Student: An arginine stands out among the many nonpolar residues of this site, on a PadR family DNA-binding transcriptional regulator from Micrococcaceae.

The target is: MPPVFAHGALRLYLLALLEDGAKHGYDLIKALSDRFNGTYSPSAGTIYPRLAKLEEEGLVSTQVDGRRTSYSLTDAGRRELESRREELSGVENDISASVRRLADTLREDIGSNMRSLREELASTTRQARAEAAHHGYVKPGTSASQARATALSQAAEQLITGFRSELLMLVRLRKAHGELTESELESLRTILDRARAEAKELFRN

The starting minibinder is: DDEAFIEWYKEFDELLAENWERLRELKELIKAGKASDRQYAQYERLKARFDYLSRRHDIAAFIFMIFAANR

How do they meet?

Tutor: Every complex here is modelled, and every outcome is a prediction rather than a measurement. That arginine, target R50, forms a salt bridge with binder D58. The binder's two helices also cover a nonpolar stripe of target L106, I110, M114 and L117. Substitutions are always in the binder, and each candidate is compared with the template, the best design so far.

Student: Does E18R/R56M/F62Y compromise binding relative to the starting template?

Tutor: No, it's a predicted improvement, and becomes the template. Binder R18 settles against target L121, which glutamate only grazed. Binder M56 gives up a hydrogen bond but stays on target L106 and I110, plausibly suiting them better than a charged side chain. Binder Y62 keeps target F5 and A9 while leaving M1 and V91. No substitution can take sole credit.

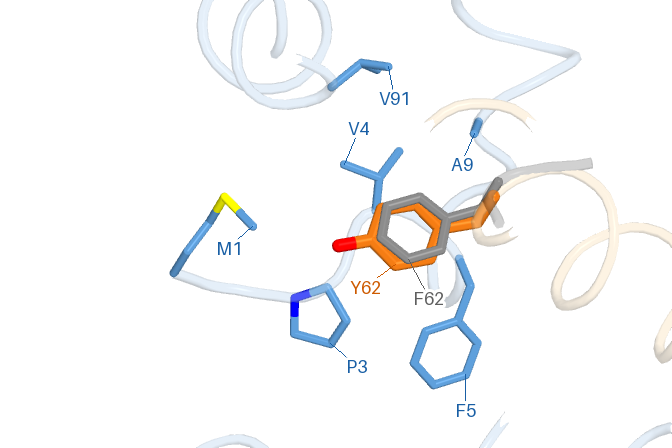
F62Y is shown with target M1, F5, A9 and V91, the old side chain gray, the new orange and the target residues blue. These views use one predicted model apiece and draw its polar contacts as dashes; some don't hold up in repeat predictions, and the text doesn't count them.

Student: In which direction does A17L/D37N/E44H/F67R push binding?

Tutor: Predicted binding stays about level, so the template stands. Binder L17, N37 and H44 each reach more surface, with histidine adding target A155. But R67 largely abandons the phenylalanine's patch around target I95 and V99. Gains and losses may cancel.

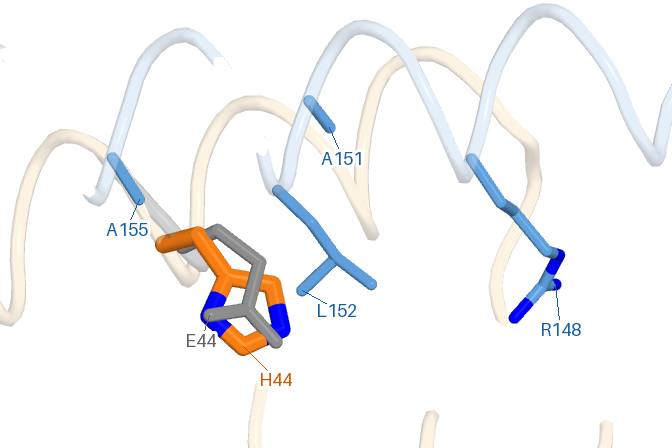
E44H is shown with target L152 and A155.

Student: Tell me plainly whether L15K/R45W/F50W helps or harms binding.

Tutor: It harms predicted binding badly. Binder L15 rests on target M114, L117 and R118, whereas lysine only brushes M114, probably a poor trade on that greasy stripe. Binder W45 replaces a salt bridge to target E120 with packing, and W50 merely keeps target P49.

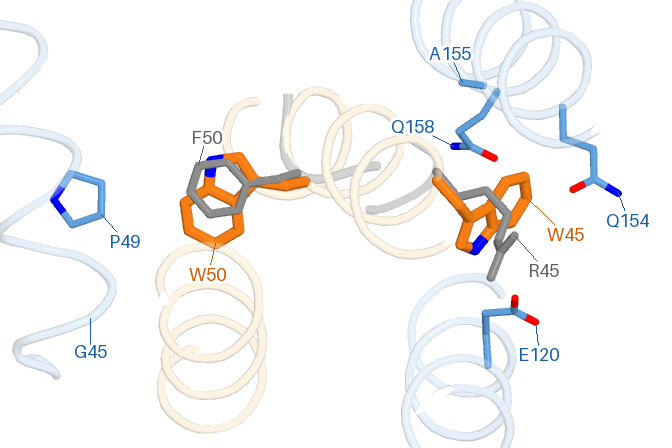
R45W/F50W is shown with target P49, E120, Q154 and Q158.

Student: State how F5Y/Y9R/Y62R alters the interaction.

Tutor: The modelled interaction is greatly diminished. Binder Y5 loses the packing on target A103 and R107, and binder R62 leaves target F5 and A9. Binder R9 hydrogen-bonds to target S41 instead of Y40. The whole binder shifts, suggesting that some of the original rings help seat it.

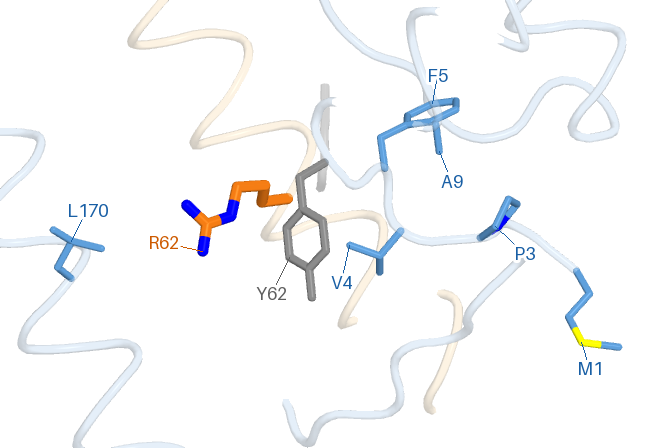
Y62R is shown with target F5, A9 and L170.

Student: Does D2E/L15V/S54Q/I63K weaken or strengthen the association?

Tutor: It weakens it, by prediction. Binder K63 finds target D104 but gives up the isoleucine's nonpolar seat on V99, L102 and A103. Binder E2 loses the salt bridge to target R100. Those losses may dominate, since V15 keeps the leucine's partners and Q54 gains contact with target R50.

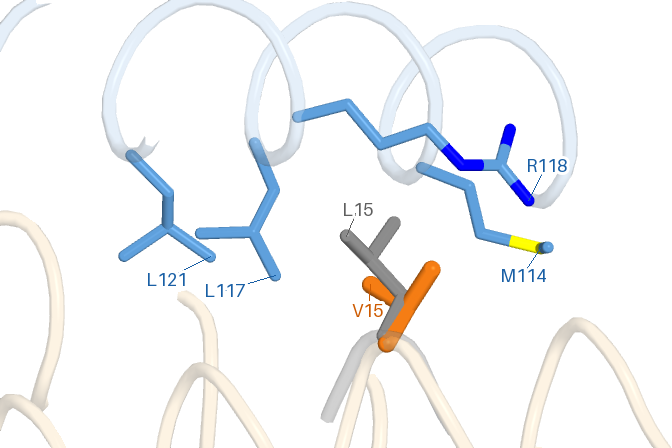
L15V is shown with target M114, L117 and R118.

Student: Give a verdict on K10A/L15F/R18G/R49K: tighter, looser, or the same?

Tutor: About the same computed binding, so nothing carries forward. Binder F15 covers the same residues as leucine, suggesting room for another large hydrophobe. Binder K49 exchanges hydrogen bonds to target N113 and Q158 for a salt bridge with E120. Binder A10 and G18 let go of target T39 and L121.

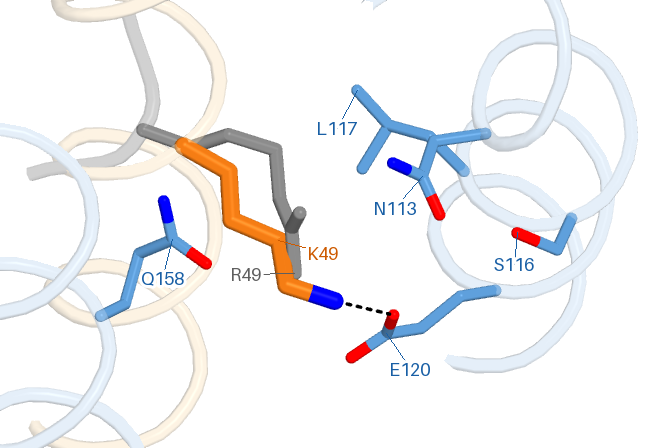
R49K is shown with target N113, L117, E120 and Q158.

Student: Does R45Y/R49Y/L53T compromise binding relative to the template?

Tutor: Yes, it's predicted to. Binder Y45 cannot keep the salt bridge to target E120, and Y49 retains only part of the arginine's hydrogen bonding. Binder T53, shorter and more polar than leucine, loses touch with target N113. Any of these could contribute.

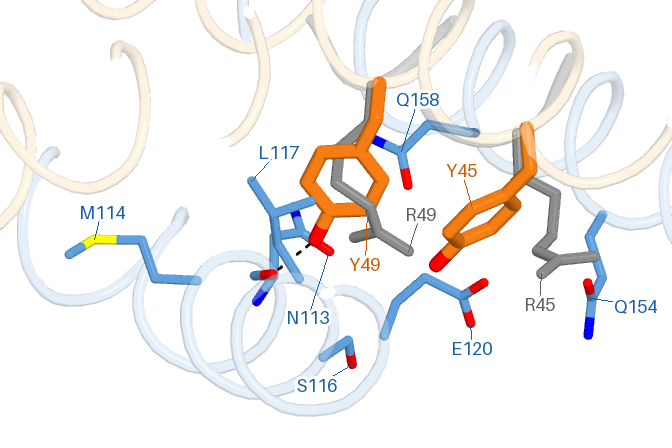
R45Y/R49Y is shown with target N113, L117, E120 and Q154.

Student: In which direction does W8E/Y9W/A17Q/A69V push binding?

Tutor: Downward, in the prediction. Binder W8 spans target L106, R107, I110 and M114. Glutamate forms a salt bridge with R107 but uncovers the nonpolar residues, the likeliest cost. Binder W9 stays on target Y40 without the hydrogen bond, Q17 bonds to the target backbone, and V69 grazes target E92.

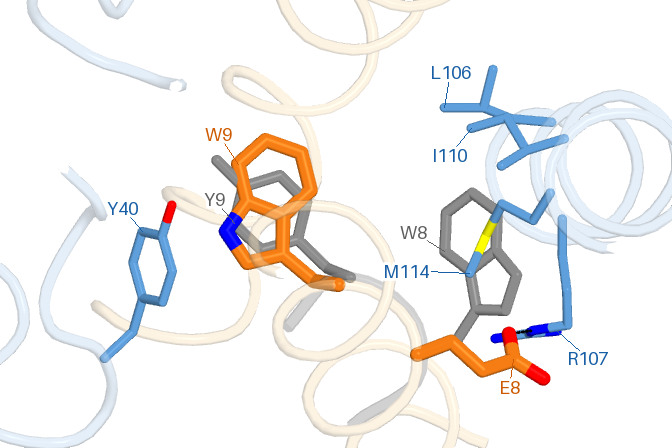
W8E/Y9W is shown with target Y40, L106, R107, I110 and M114.

Student: Does F64M/A68L/A69G help or harm, plainly?

Tutor: Neither, really, as modelled, and the template stays. Binder M64 keeps the ring's partners, target F36 and Y40. Binder L68 adds contact with target F36 and N37, while G69 touches little. Hydrogen bonds lost elsewhere may offset the gain.

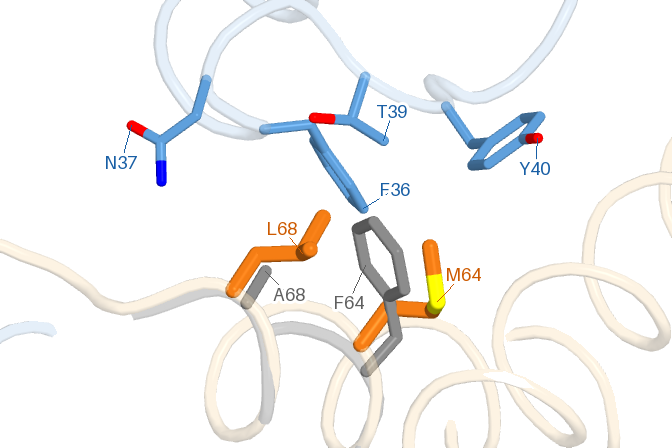
F64M/A68L is shown with target F36, N37 and Y40.

Student: State how N19G/Y52F/S54D/H57F alters the interaction.

Tutor: The predicted interaction is enhanced, and this candidate becomes the template. Binder D54 forms a salt bridge with target R50, which serine hardly reached. Binder F57 loses the histidine's hydrogen bond but lies against both target T46 and R50. An acid for the arginine's charge and a ring beside it plausibly suit this spot, though neither is tested alone. Binder F52 keeps the tyrosine's contacts, and G19 releases target L117.

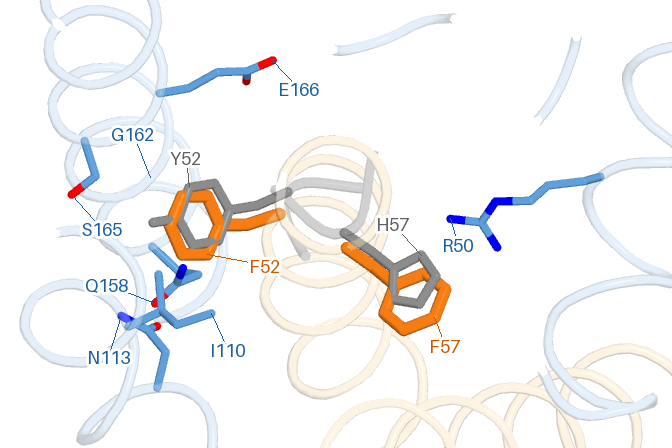
Y52F/H57F is shown with target R50, I110, N113, G162 and S165.

Student: Does Q39E/Y40V/R49Q/I66K weaken or strengthen the association?

Tutor: It's expected to do neither, so the template holds. Binder Q49 loses hydrogen bonds to target N113 and Q158, V40 withdraws from target R148, and position 39 remains out of contact. Binder K66 may compensate: it still lies along target V91 and V99 while hydrogen-bonding to nearby backbone.

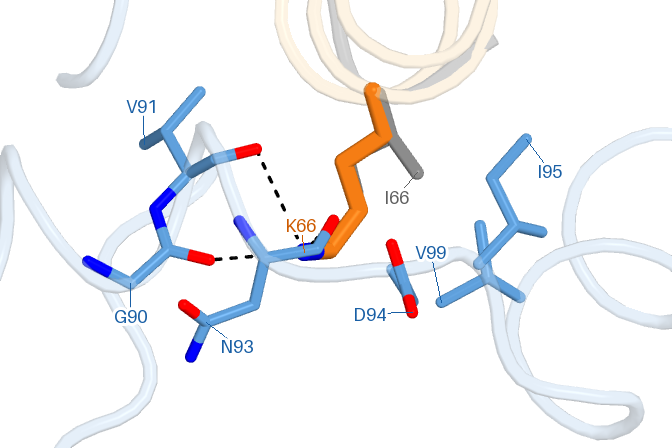
I66K is shown with target G90, V91, N93 and V99.

Student: Your verdict on L46F/L53H/A69S: tighter, looser, or the same?

Tutor: Much looser, by prediction. In this template, binder L53 nestles among target I110, N113, M114 and L117. The more polar histidine loses I110 and M114, and nearby binder R49 loses its hydrogen bond to target N113. That seems the likely damage, as F46 and S69 keep their predecessors' partners.

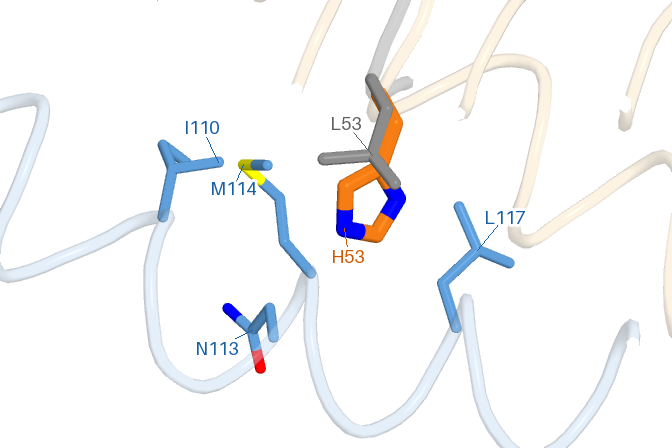
L53H is shown with target I110, N113, M114 and L117.

Student: Does F12W/R45E/F57A/R71K compromise binding?

Tutor: Yes, computed binding suffers. Binder A57 is too small to cover target T46 and R50 as the ring does, and K71 drops a hydrogen bond to target T39. Binder W12 gains target L106, but binder M56 loses it. Position 45 stays on target A151 despite the reversed charge.

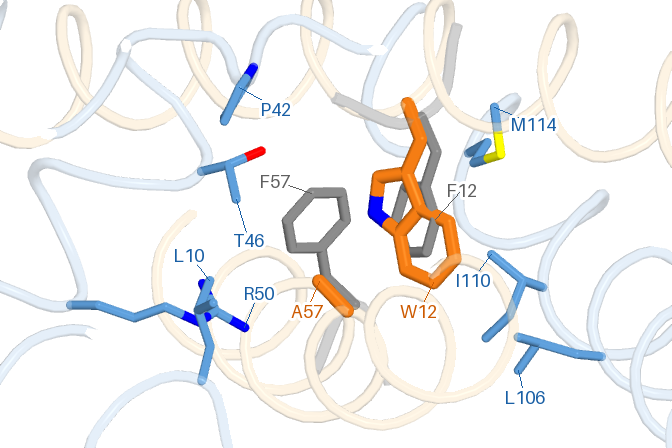
F12W/F57A is shown with target T46, R50, L106, I110 and M114.

Student: Which way does F5I/Q42F/A48G push binding?

Tutor: Sharply downward, as modelled. Binder A48 fits its methyl group against target A155, Q158 and L159, and glycine forfeits nearly all of that while probably loosening the helix. Binder I5 keeps target A103 but loses R107. Binder F42 adds target E120 to T124, apparently without making up the difference.

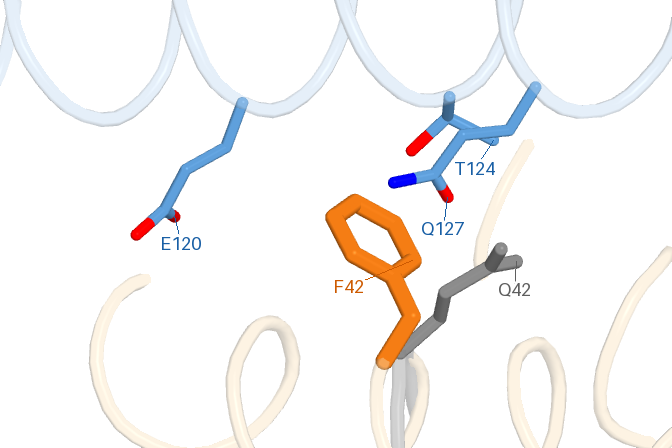
Q42F is shown with target E120, T124 and Q127.

Student: Tell me whether D37E/Y40I/F52W/L53E helps or harms.

Tutor: It harms predicted binding. Binder E53 brings a charge to the nonpolar stripe and loses target I110 and M114, the most plausible cause. Binder I40 also leaves target R148, although E37 preserves the salt bridge there. Binder W52 keeps the old contacts and adds target E166.

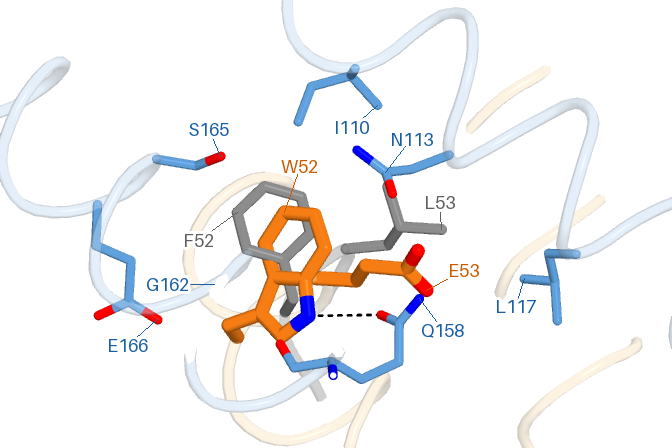
F52W/L53E is shown with target I110, N113, L117 and E166.

Student: How does A48S/L53F/A69K/R71L alter the interaction?

Tutor: The computed interaction is greatly diminished. Binder S48 gains hydrogen bonds but loses target L159, while K69 and L71 release target E92 and T39. Binder F53 keeps all the leucine's partners, so its contacts alone don't explain the drop. Its bulk may disturb binder R49, whose hydrogen bonds to target N113 and Q158 disappear.

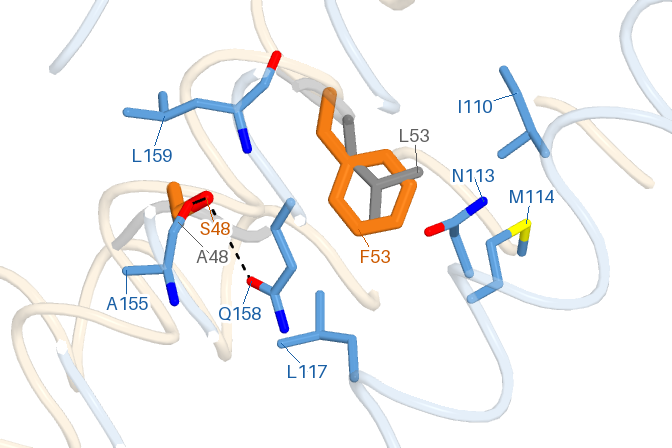
A48S/L53F is shown with target I110, N113, M114, A155, Q158 and L159.

Student: Which design comes out best overall?

Tutor: The one combining E18R/R56M/F62Y with N19G/Y52F/S54D/H57F. It's predicted to bind far better than the start, with a confidently modelled interface.

Its sequence is: DDEAFIEWYKEFDELLARGWERLRELKELIKAGKASDRQYAQYERLKARFDFLDRMFDIAAYIFMIFAANR

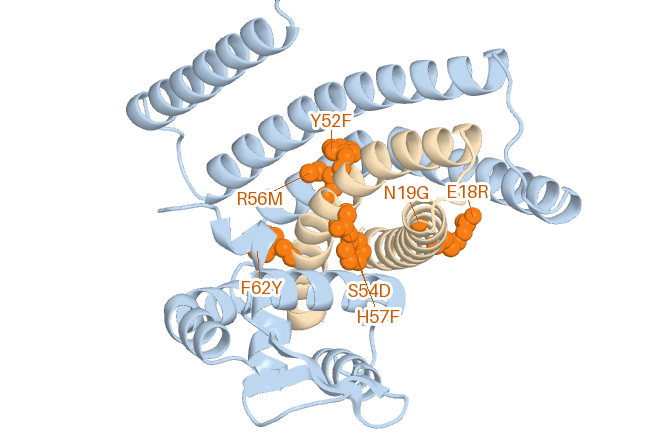
The whole final complex is shown with the target pale blue, the binder pale orange and side chains that differ from the start as orange spheres.

Student: What does this target want from a binder?

Tutor: Because the substitutions come in groups, each preference is an inference. The predictions favor nonpolar cover along the target helix from A103 to L117, supplied by aromatic binder F5, W8, F12 and F52, together with L15, L53 and M56. Leucine looks especially suited to position 53, since every candidate replacing it fares worse. Binder A48 supplies a small, snug contact near target A155, while Y62 and I63 cover nonpolar patches around target A9 and L102.

Around target R50, they favor acids at binder 54 and 58 and a ring at 57. There appears to be more freedom at binder 49, which accepts lysine or glutamine, at 64, which accepts methionine, and at 66, which accepts lysine.

They argue against charges at binder 8, 15, 53, 62 and 63, and against replacing binder F5 or A48 or shrinking F57. On this target, a new salt bridge seems a poor exchange for established hydrophobic packing.